A binder for this site on the peptide ABC transporter substrate-binding protein from Planctomycetia faces a mixed chemical problem. The surface is largely helical, with leucine, valine and phenylalanine lying among arginines and aspartates. An antibody Fv must cover the nonpolar side chains without burying charges that have no partner.

Target sequence: MVRQISEADWRILRQLEPIARDRFCDRILSEVVGRATDATVGSHERYLAVYRLLEKRDRALSDAFDGLRRSTAFLQLARMRSLGLITEEEFARFSPETRQVVAVFSGDSQA

Starting Fv: VH: EVQLVESGGGLIQPGGSLRLSCAASGLTLSKYAISWVRQAPGKGLEWVSVLFTPSFIFYAGSVKGRFTISRDNSKNTLYLQMNSLRAEDTAVYYCARSRFEKGMDVWGQGTTVTVSS VL: DIQMTQSPSSLSASVGDRVTITCRASQSVRSYLNWYQQKPGKAPKLLIYAASSLQSGVPSRFSGSGSGTDFTLTISSLQPEDFATYYCQQEYDFPQFTFGPGTKVDIK

The two are predicted to dock like this:
């Protein structure tokens, strides 16, 4: 009875995890720059907007990436994919079994 | 209409075996994680088992080694094979569809298992 | 394993009252907390998922709040059909989907 990700797929996920994390941080940093440089908003309000944005995004970052384990790997891969942090080419590297489980987690297989 | 219907409950002596069925209509079971959840008389809900795929299955510690979850895709039916039954396994057994981060949104009406001498 | 507790274990309230039920996890479940309603002789019904998201078809008088270890289900104006037992359930500690012990709500 198989309960966890294969070692081959785990290795792929371990390689992709820091890349996906960096992509999310890049996206967040782009949002920060947009907020910080909006000349139509005063400096105090821009400061507050950046603070609120970072606070919200840090929770999302933690939810997606903290505590990566073999036993939760499929769930965490599903979270990274739902955030758009894994390309279709990268997802295709996983075995058919892993891709099927992740689809069942999200309930997004064709029905 | 999405529906889950459990069957196969009954009265059995300790040490006996019983197989529960969960027949689905309006949804394809192979596309979802499906759980068994039980409720002893006058008690709360207890998760028993979940099947994601035939190779990705989990059990509560209290039933591991005694219960086996399986699925027949051609009949769109989930099964729970219960062996070495004990009095504490007496409960109403529900099957329920789990959705990722969205809870168990479809439940059957339950089937009653009574384990007594 | 994460243990779930609920308080109170039971309560009685009048139609129209605001009712608050709490759920506590022994360790953080972040926002992966669901609430269910179960009427006598019936299957459970999902009310709230992800701590605060209202399930489709559930009346807006139901709301959920909290994160981490402490969560609250609120019924803003209790109705006669709300007589039931309410369960919280975490889905953070995959694969364990642990339920709380339940809170029984009786209508006076």
């Amino acid at each position: 009875m198989v309960r966890q990700i294969s070692e081959a797929d785990w290795r792929i996920l371990r390689q992709l995890e820091p890349i996906a994390r960096d992509r999310f941080c890049d996206r967040i940093l782009s949002e920060v720059v947009g907020r910080a440089t909006d000349a139509t908003v005063g400096s105090h309000e821009r400061y507050l907007a950046v603070y609120r944005l970072l606070e919200k995004r840090d929770r999302a970052l933690s939810d997606a990436f903290d505590g990566l384990r073999r036993s939760t790997a499929f769930l965490q891969l599903a979270r990274m994919r739902s955030l758009g942090l894994i390309t279709e080419e990268e997802f295709a590297r996983f075995s058919p079994e892993t891709r099927q489980v992740v689809a069942v987690f999200s309930g997004d297989s064709q029905a | 209409e999405v529906q889950l219907v459990e069957s196969g409950g009954g009265l059995i002596q300790p040490g006996g075996s019983l197989r529960l069925s969960c027949a689905a209509s309006g949804l394809t079971l192979s596309k979802y994680a499906i759980s068994w959840v039980r409720q002893a008389p006058g008690k709360g809900l207890e998760w028993v088992s979940v099947l994601f795929t035939p190779s990705f299955i989990f059990y509560a510690g209290s039933v591991k080694g005694r219960f086996t979850i399986s699925r027949d895709n051609s009949k769109n039916t989930l099964y729970l094979q219960m062996n070495s039954l004990r009095a504490e396994d007496t409960a109403v057994y529900y099957c329920a569809r789990s959705r990722f981060e969205k809870g168990m949104d479809v439940w059957g009406q339950g089937t009653t298992v009574t384990v007594s001498s | 394993d994460i243990q779930m507790t609920q308080s109170p274990s039971s309560l009685s309230a009048s139609v129209g009252d605001r009712v608050t039920i709490t759920c506590r996890a022994s360790q953080s479940v972040r926002s992966y907390l669901n609430w269910y309603q179960q009427k006598p002789g019936k299957a459970p019904k999902l009310l709230i998922y992800a701590a605060s998201s209202l399930q489709s078809g559930v009346p807006s008088r139901f709301s959920g709040s909290g994160s981490g270890t402490d969560f609250t289900l609120t019924i803003s104006s209790l109705q006669p059909e709300d007589f039931a037992t309410y369960y919280c359930q975490q889905e953070y500690d995959f694969p364990q989907f642990t339920f709380g012990p339940g809170t029984k709500v009786d209508i006076k």

All structures and outcomes here are computed, from predicted complexes assessed at the interface, and none is measured. Numbering runs sequentially along each chain. Binder residues carry VH or VL, and the others belong to the target. Each mutant is built on and compared with the incumbent, the best design so far.

## Mutant 1

Q: After the VH Phe56 to Tyr mutation, does predicted binding go down?

A: No, it goes up, and this mutant becomes the incumbent. In CDR-H2, VH Phe56 lies against the target's Arg3, Phe74, Val101 and Phe105. Tyrosine keeps the hydrophobic contacts and gives up Arg3. Its ring evidently suits this patch too, but the new hydroxyl shows no hydrogen bond that would explain the gain.

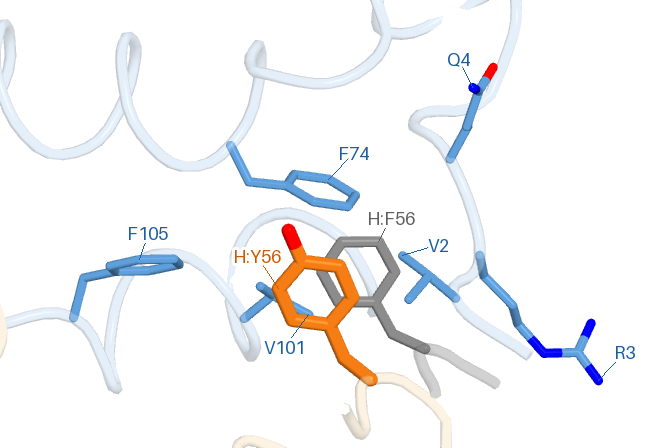
VH Phe56 to Tyr near Arg3, Phe74, Val101 and Phe105, with the old side chain gray, the new one orange and target residues blue. In every panel, a dashed line is a polar contact in that particular model; some don't hold up in repeat predictions, and the text doesn't count them.

## Mutant 2

Q: Before VL Phe94 to Leu goes on the order sheet, is it expected to hurt binding?

A: Yes, predicted binding suffers, so the incumbent stays. The CDR-L3 phenylalanine rests on the target's Phe105. Leucine reaches both Phe105 and Leu75, but VL Tyr32 loses its hydrogen bond to Asp63. That loss, or the missing contact between aromatic rings, may outweigh the added neighbour.

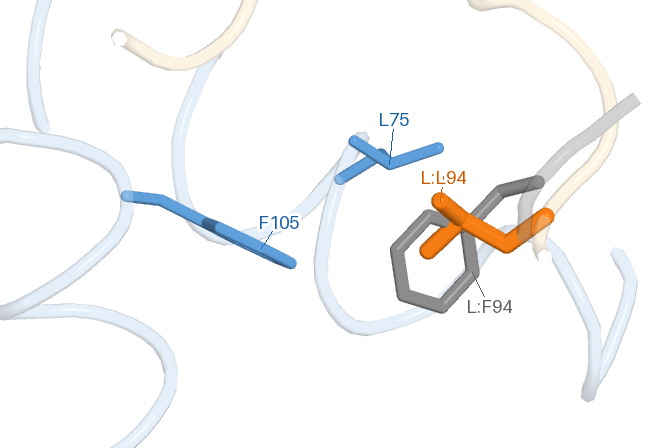
VL Phe94 to Leu beside Leu75 and Phe105, with the old binder laid onto the new pose.

## Mutant 3

Q: With VH Lys31 to Tyr, VH Tyr56 to Arg and VH Phe100 to Met, is the Fv a weaker or stronger partner?

A: Far weaker, the prediction suggests, and it is discarded. In the incumbent, VH Lys31 only grazes Val104, VH Tyr56 covers its hydrophobic patch, and VH Phe100 meets Leu75 and Phe105. The mutant cannot be placed reliably, so its contacts are unknown. Arginine among nonpolar residues is a plausible liability, but no mutation is tested alone.

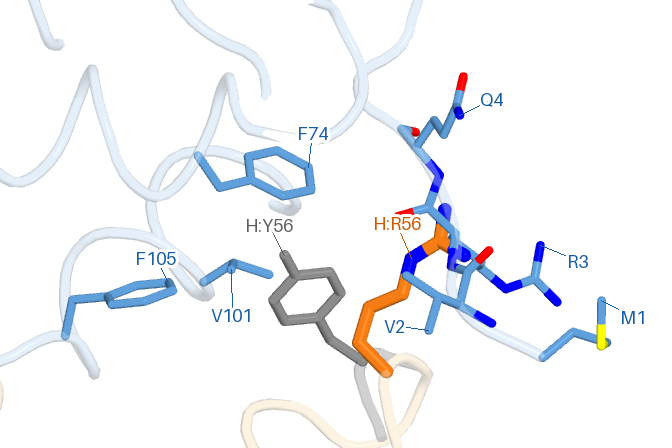
VH Tyr56 to Arg near Phe74, Val101 and Phe105, with the mutant laid onto the earlier pose.

## Mutant 4

Q: Can you tell whether VH Ser55 to Thr damages the interface?

A: Predicted binding likely holds, and the incumbent is unchanged. This CDR-H2 serine brushes Met1, Arg3 and Glu97, while threonine brushes only Arg3. At such a peripheral position, an extra methyl group probably has little to bury or disturb.

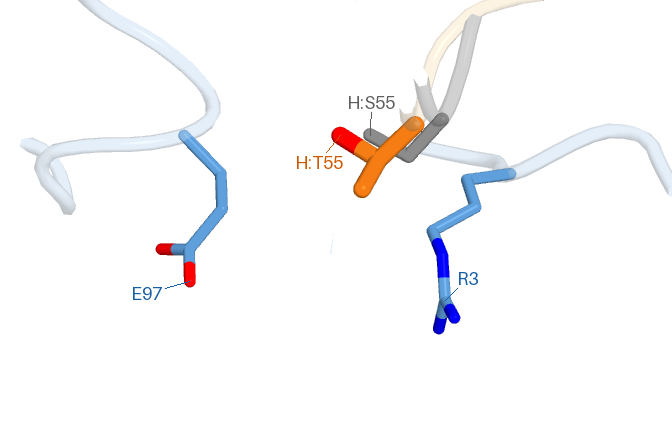
VH Ser55 to Thr beside Arg3 and Glu97.

## Mutant 5

Q: After VH Tyr56 to Phe, VH Phe100 to Lys and VL Tyr32 to Ala, does computed binding fall?

A: Yes, steeply, and the mutant is dropped. No trustworthy pose emerges. Lysine brings a charge where VH Phe100 meets Leu75 and Phe105, and alanine cannot reproduce the packing and hydrogen bonds of VL Tyr32 with Asp63 and Arg79. Either could be costly, whereas VH Phe56 already fits in the starting design.

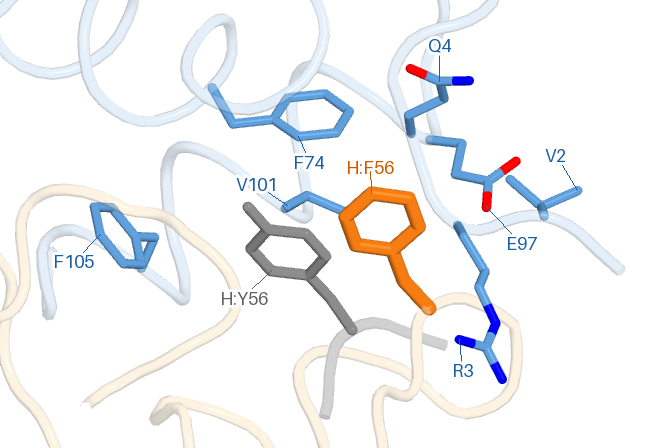
VH Tyr56 to Phe near Arg3, Phe74, Val101 and Phe105.

## Mutant 6

Q: Before we order VH Arg97 to Ser, is it expected to harm binding?

A: Yes, predicted binding weakens, so arginine stays. It has only glancing contact with Gln110 and Ala111, and serine has no consistent target contact. So small a change hardly explains the result. An arginine at the base of CDR-H3 often supports the loop's shape, which may be its role here.

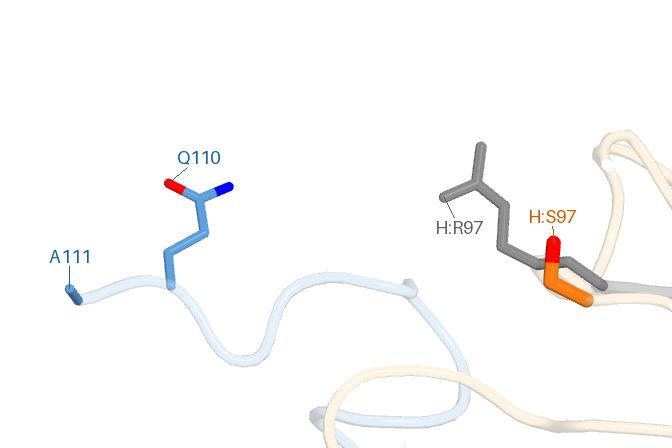
VH Arg97 to Ser near Gln110 and Ala111.

## Mutant 7

Q: Is the VH Tyr32 to Trp mutant a weaker or stronger partner?

A: Apparently neither, in the prediction, and the incumbent remains. The CDR-H1 tyrosine skims Val104, whereas tryptophan settles against Gly107. Glycine offers little surface to bury, which may be why the larger ring earns nothing.

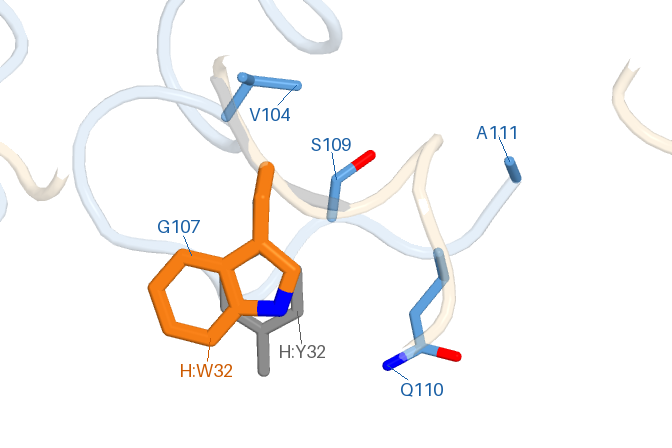
VH Tyr32 to Trp near Val104 and Gly107.

## Mutant 8

Q: Do VH Tyr56 to Phe, VL Arg30 to Leu and VL Glu91 to Leu together damage the interface?

A: No, they likely benefit predicted binding, and all three enter the new incumbent. VL Leu30 replaces a salt bridge to Asp63 with packing, and VL Leu91 just reaches Leu75, where glutamate had no stable contact. VH Phe56 regains Arg3 but leaves Phe105.

The pose also shifts. VL Ser31 now hydrogen bonds to Asp63, VH Phe100 reaches Ser106, and VL Tyr32 loses its hydrogen bonds to Asp63 and Arg79. Removing two charges may make the Fv easier to bury, but the credit belongs to the set.

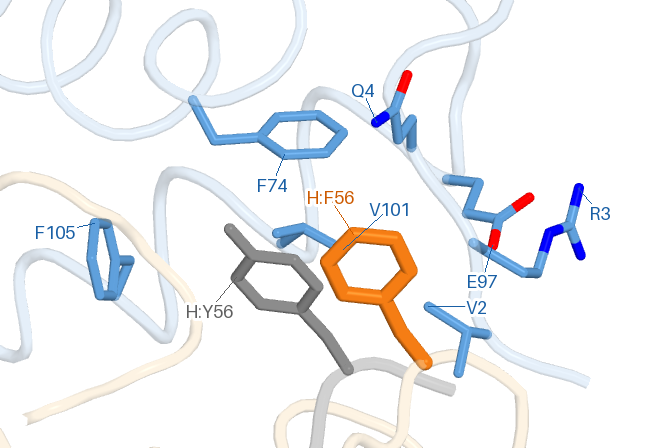
VH Tyr56 to Phe among Arg3, Phe74, Val101 and Phe105.

## Mutant 9

Q: After the VH Phe100 to Val mutation, does predicted binding go down?

A: No, it stays level, and phenylalanine remains in the incumbent. The CDR-H3 ring contacts Leu75, Ala78, Arg79, Phe105 and Ser106. Valine keeps only Leu75 and Phe105, along with the backbone hydrogen bond to Phe105. That bond and a compact hydrophobic contact may be what matters most here.

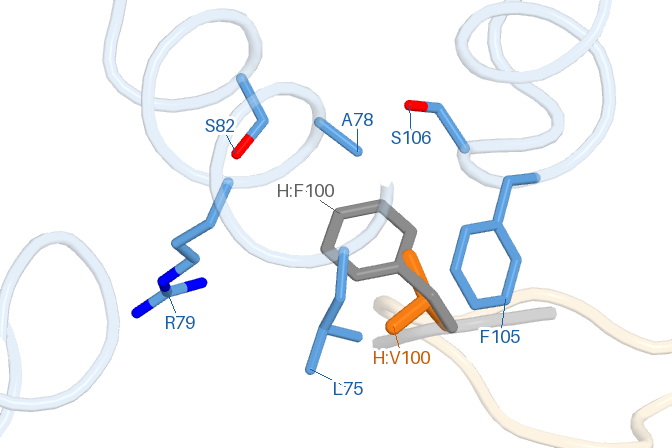
VH Phe100 to Val among Leu75, Ala78, Arg79, Phe105 and Ser106.

## Mutant 10

Q: Before VH Glu101 to Arg is ordered, should we expect it to hurt binding?

A: Yes, predicted binding suffers badly, and the mutation is rejected. This CDR-H3 glutamate forms a salt bridge with Arg79 and a hydrogen bond with Ser82. Arginine makes neither and only skims them. Placing a positive charge beside Arg79 is the likely cost, which a new contact between VH Phe56 and Glu97 does not offset.

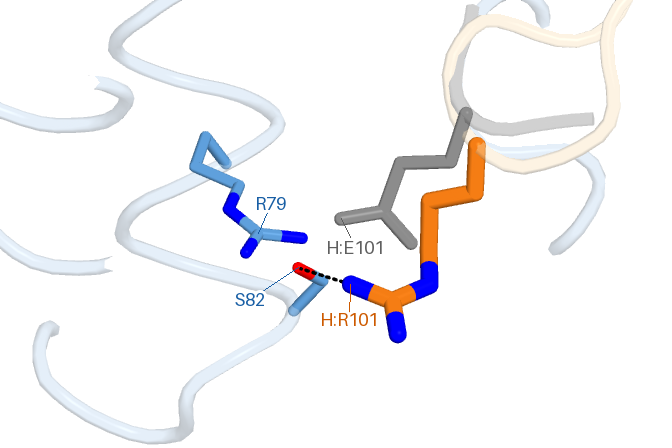
VH Glu101 to Arg beside Arg79 and Ser82.

## Mutant 11

Q: Is the VH Phe52 to Arg mutant a weaker or stronger partner?

A: Much weaker, the computation suggests, so the incumbent stands. VH Phe52, in CDR-H2, leans on the target's Phe105, while the arginine mutant has no dependable pose. The mutation probably both removes a useful aromatic contact and asks a nonpolar surface to accept a charge.

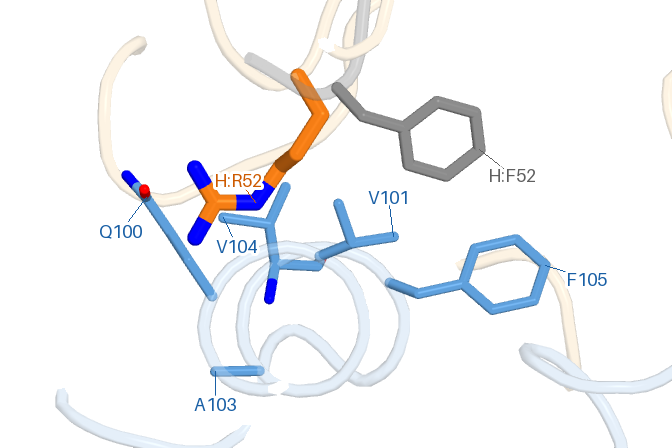
VH Phe52 to Arg near Val101, Val104 and Phe105, with the mutant laid onto the earlier pose.

## Mutant 12

Q: Can you tell whether VL Gln96 to Ile damages the interface?

A: It likely improves predicted binding, and the mutant takes over as incumbent. Neither side chain at this CDR-L3 position holds a lasting contact with the target, although VH Phe56 gains Glu97. The contacts leave the benefit largely unexplained. Isoleucine might act indirectly, by improving packing within the Fv.

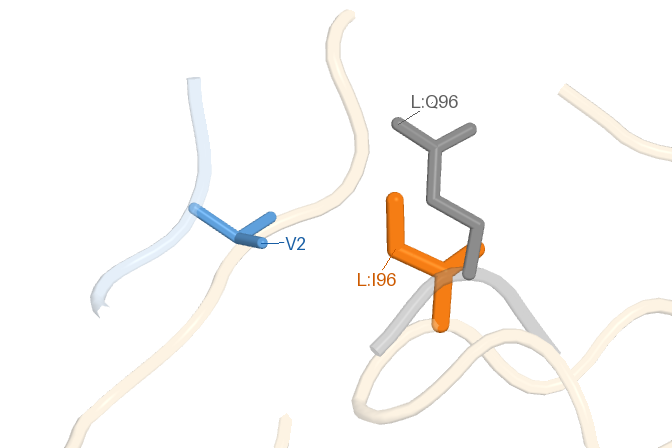
VL Gln96 to Ile, shown with the target's Val2.

## Mutant 13

Q: After the VL Tyr92 to Asn mutation, does modelled binding drop?

A: Yes, sharply, and tyrosine is kept. Its ring, in CDR-L3, lies against Arg69 and Thr72, whereas asparagine makes only faint contact with them and Leu75. The shorter amide probably cannot cover this surface. Elsewhere, VH Lys31 gains Ser109 and VH Glu101 bonds to Ser82, while VH Phe56 loses Glu97.

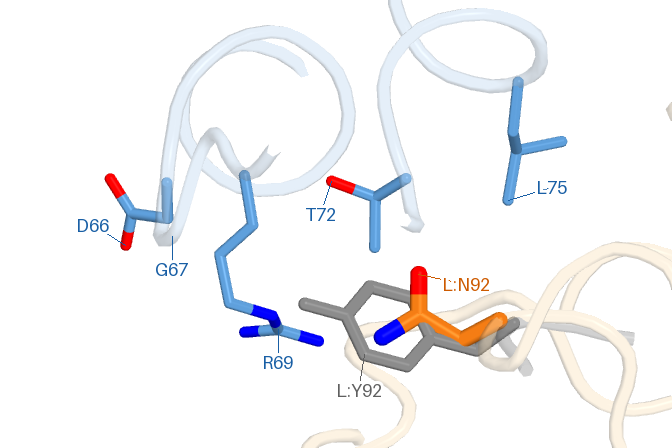
VL Tyr92 to Asn near Arg69, Thr72 and Leu75.

## Mutant 14

Q: Before VH Phe100 to Val is ordered on the present incumbent, is it expected to hurt binding?

A: No, it is predicted to help, and it is carried forward. Valine keeps Ala78, Arg79 and Phe105, including the backbone hydrogen bond, and releases Leu75, Ser82 and Ser106. VL Tyr92 now reaches Leu75, VL Tyr32 meets Arg79 and VH Thr53 meets Val101. VH Phe56 loses Glu97, and VL Ser31 loses a hydrogen bond to Asp63.

The smaller side chain may let its neighbours close in. The same mutation is neutral in mutant 9, which lacks VL Ile96, so its benefit seems to depend on the background.

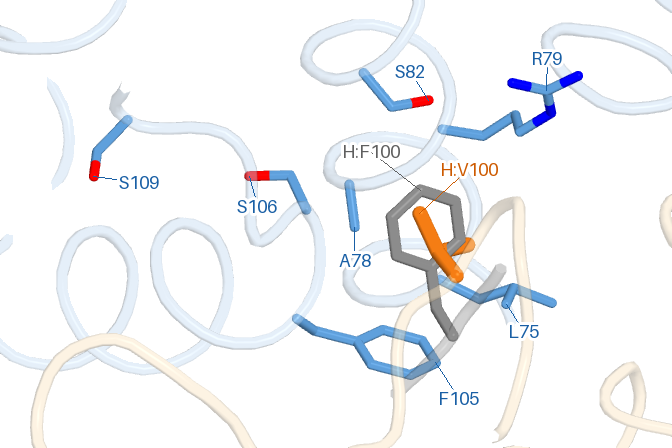
VH Phe100 to Val among Leu75, Ala78, Arg79, Ser82 and Phe105.

## Mutant 15

Q: With VH Arg99 to Leu, VH Glu101 to Gln and VL Asp93 to Gln, is the Fv a weaker or stronger partner?

A: Apparently neither, as modelled, and the incumbent stays. VH position 99 only skirts the stretch around Phe105 and Gly107 with either residue, and VL position 93 has no settled contact. VH Glu101 now simply rests against Arg79, as glutamine does, and VH Phe56 regains Glu97. A neutral residue thus seems tolerable beside Arg79, although the mutations could be offsetting one another.

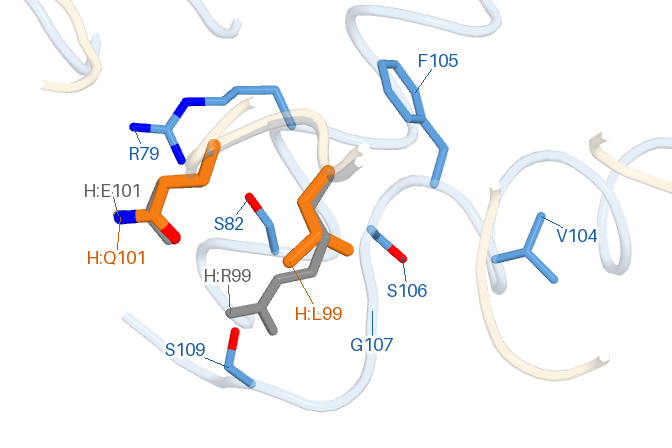
VH Glu101 to Gln and VH Arg99 to Leu near Arg79, Phe105 and Gly107.

## Mutant 16

Q: Can you tell whether VL Ser31 to Asn damages the interface?

A: Yes, predicted binding likely suffers, so serine stays. In CDR-L1, it makes a backbone hydrogen bond with Asp63. Asparagine instead presses against Asp63 and hydrogen bonds to Arg79. Meanwhile, VL Leu30 loses Asp63, VL Tyr32 loses its bond to the Asp63 backbone, and VH Glu101 loses Arg79. The larger side chain seems to disrupt more than it adds.

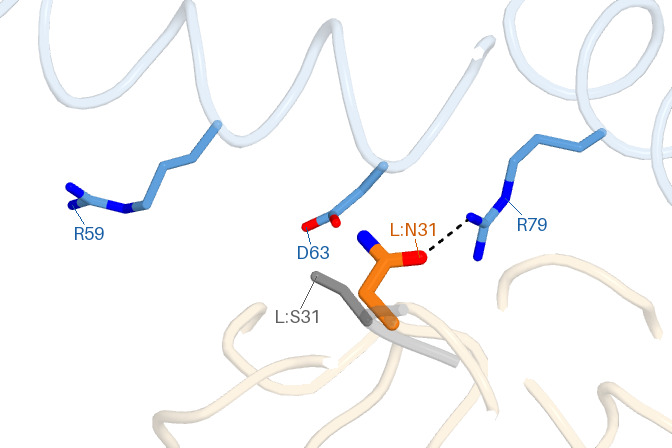
VL Ser31 to Asn beside Asp63 and Arg79.

## What the target wants

The best design is mutant 14, with a confidently modelled interface and far better predicted binding than the start. It carries VH Phe100 to Val, VL Arg30 to Leu, VL Glu91 to Leu and VL Gln96 to Ile, with VH position 56 back at phenylalanine.

Final Fv: VH: EVQLVESGGGLIQPGGSLRLSCAASGLTLSKYAISWVRQAPGKGLEWVSVLFTPSFIFYAGSVKGRFTISRDNSKNTLYLQMNSLRAEDTAVYYCARSRVEKGMDVWGQGTTVTVSS VL: DIQMTQSPSSLSASVGDRVTITCRASQSVLSYLNWYQQKPGKAPKLLIYAASSLQSGVPSRFSGSGSGTDFTLTISSLQPEDFATYYCQQLYDFPIFTFGPGTKVDIK

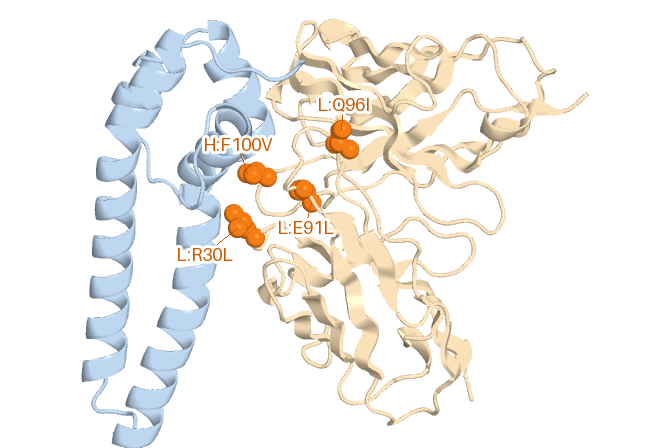
The final complex, with the target pale blue, the binder pale orange and side chains that differ from the start as orange spheres.

The predictions favor hydrophobic cover for the target's Phe74, Leu75, Val101, Val104 and Phe105. They keep aromatic rings at VH 52, VH 56 and VL 94, and tyrosine at VL 92 against Arg69 and Thr72. At VH 100, valine suffices and can be better than phenylalanine, with the backbone still bonded to Phe105.

Around Asp63 and Arg79, they favor a small serine at VL 31 beside VL Tyr32, and glutamate, or perhaps glutamine, at VH 101. Leucines at VL 30 and 91 are supported only as part of a set. VH Arg97 and VL Ile96 are preferred despite little or no direct contact.

The predictions argue against positive charge beside Arg79 or on the hydrophobic patch, against shrinking the rings at VL 92 and 94, and against gaining a contact at the expense of its neighbours.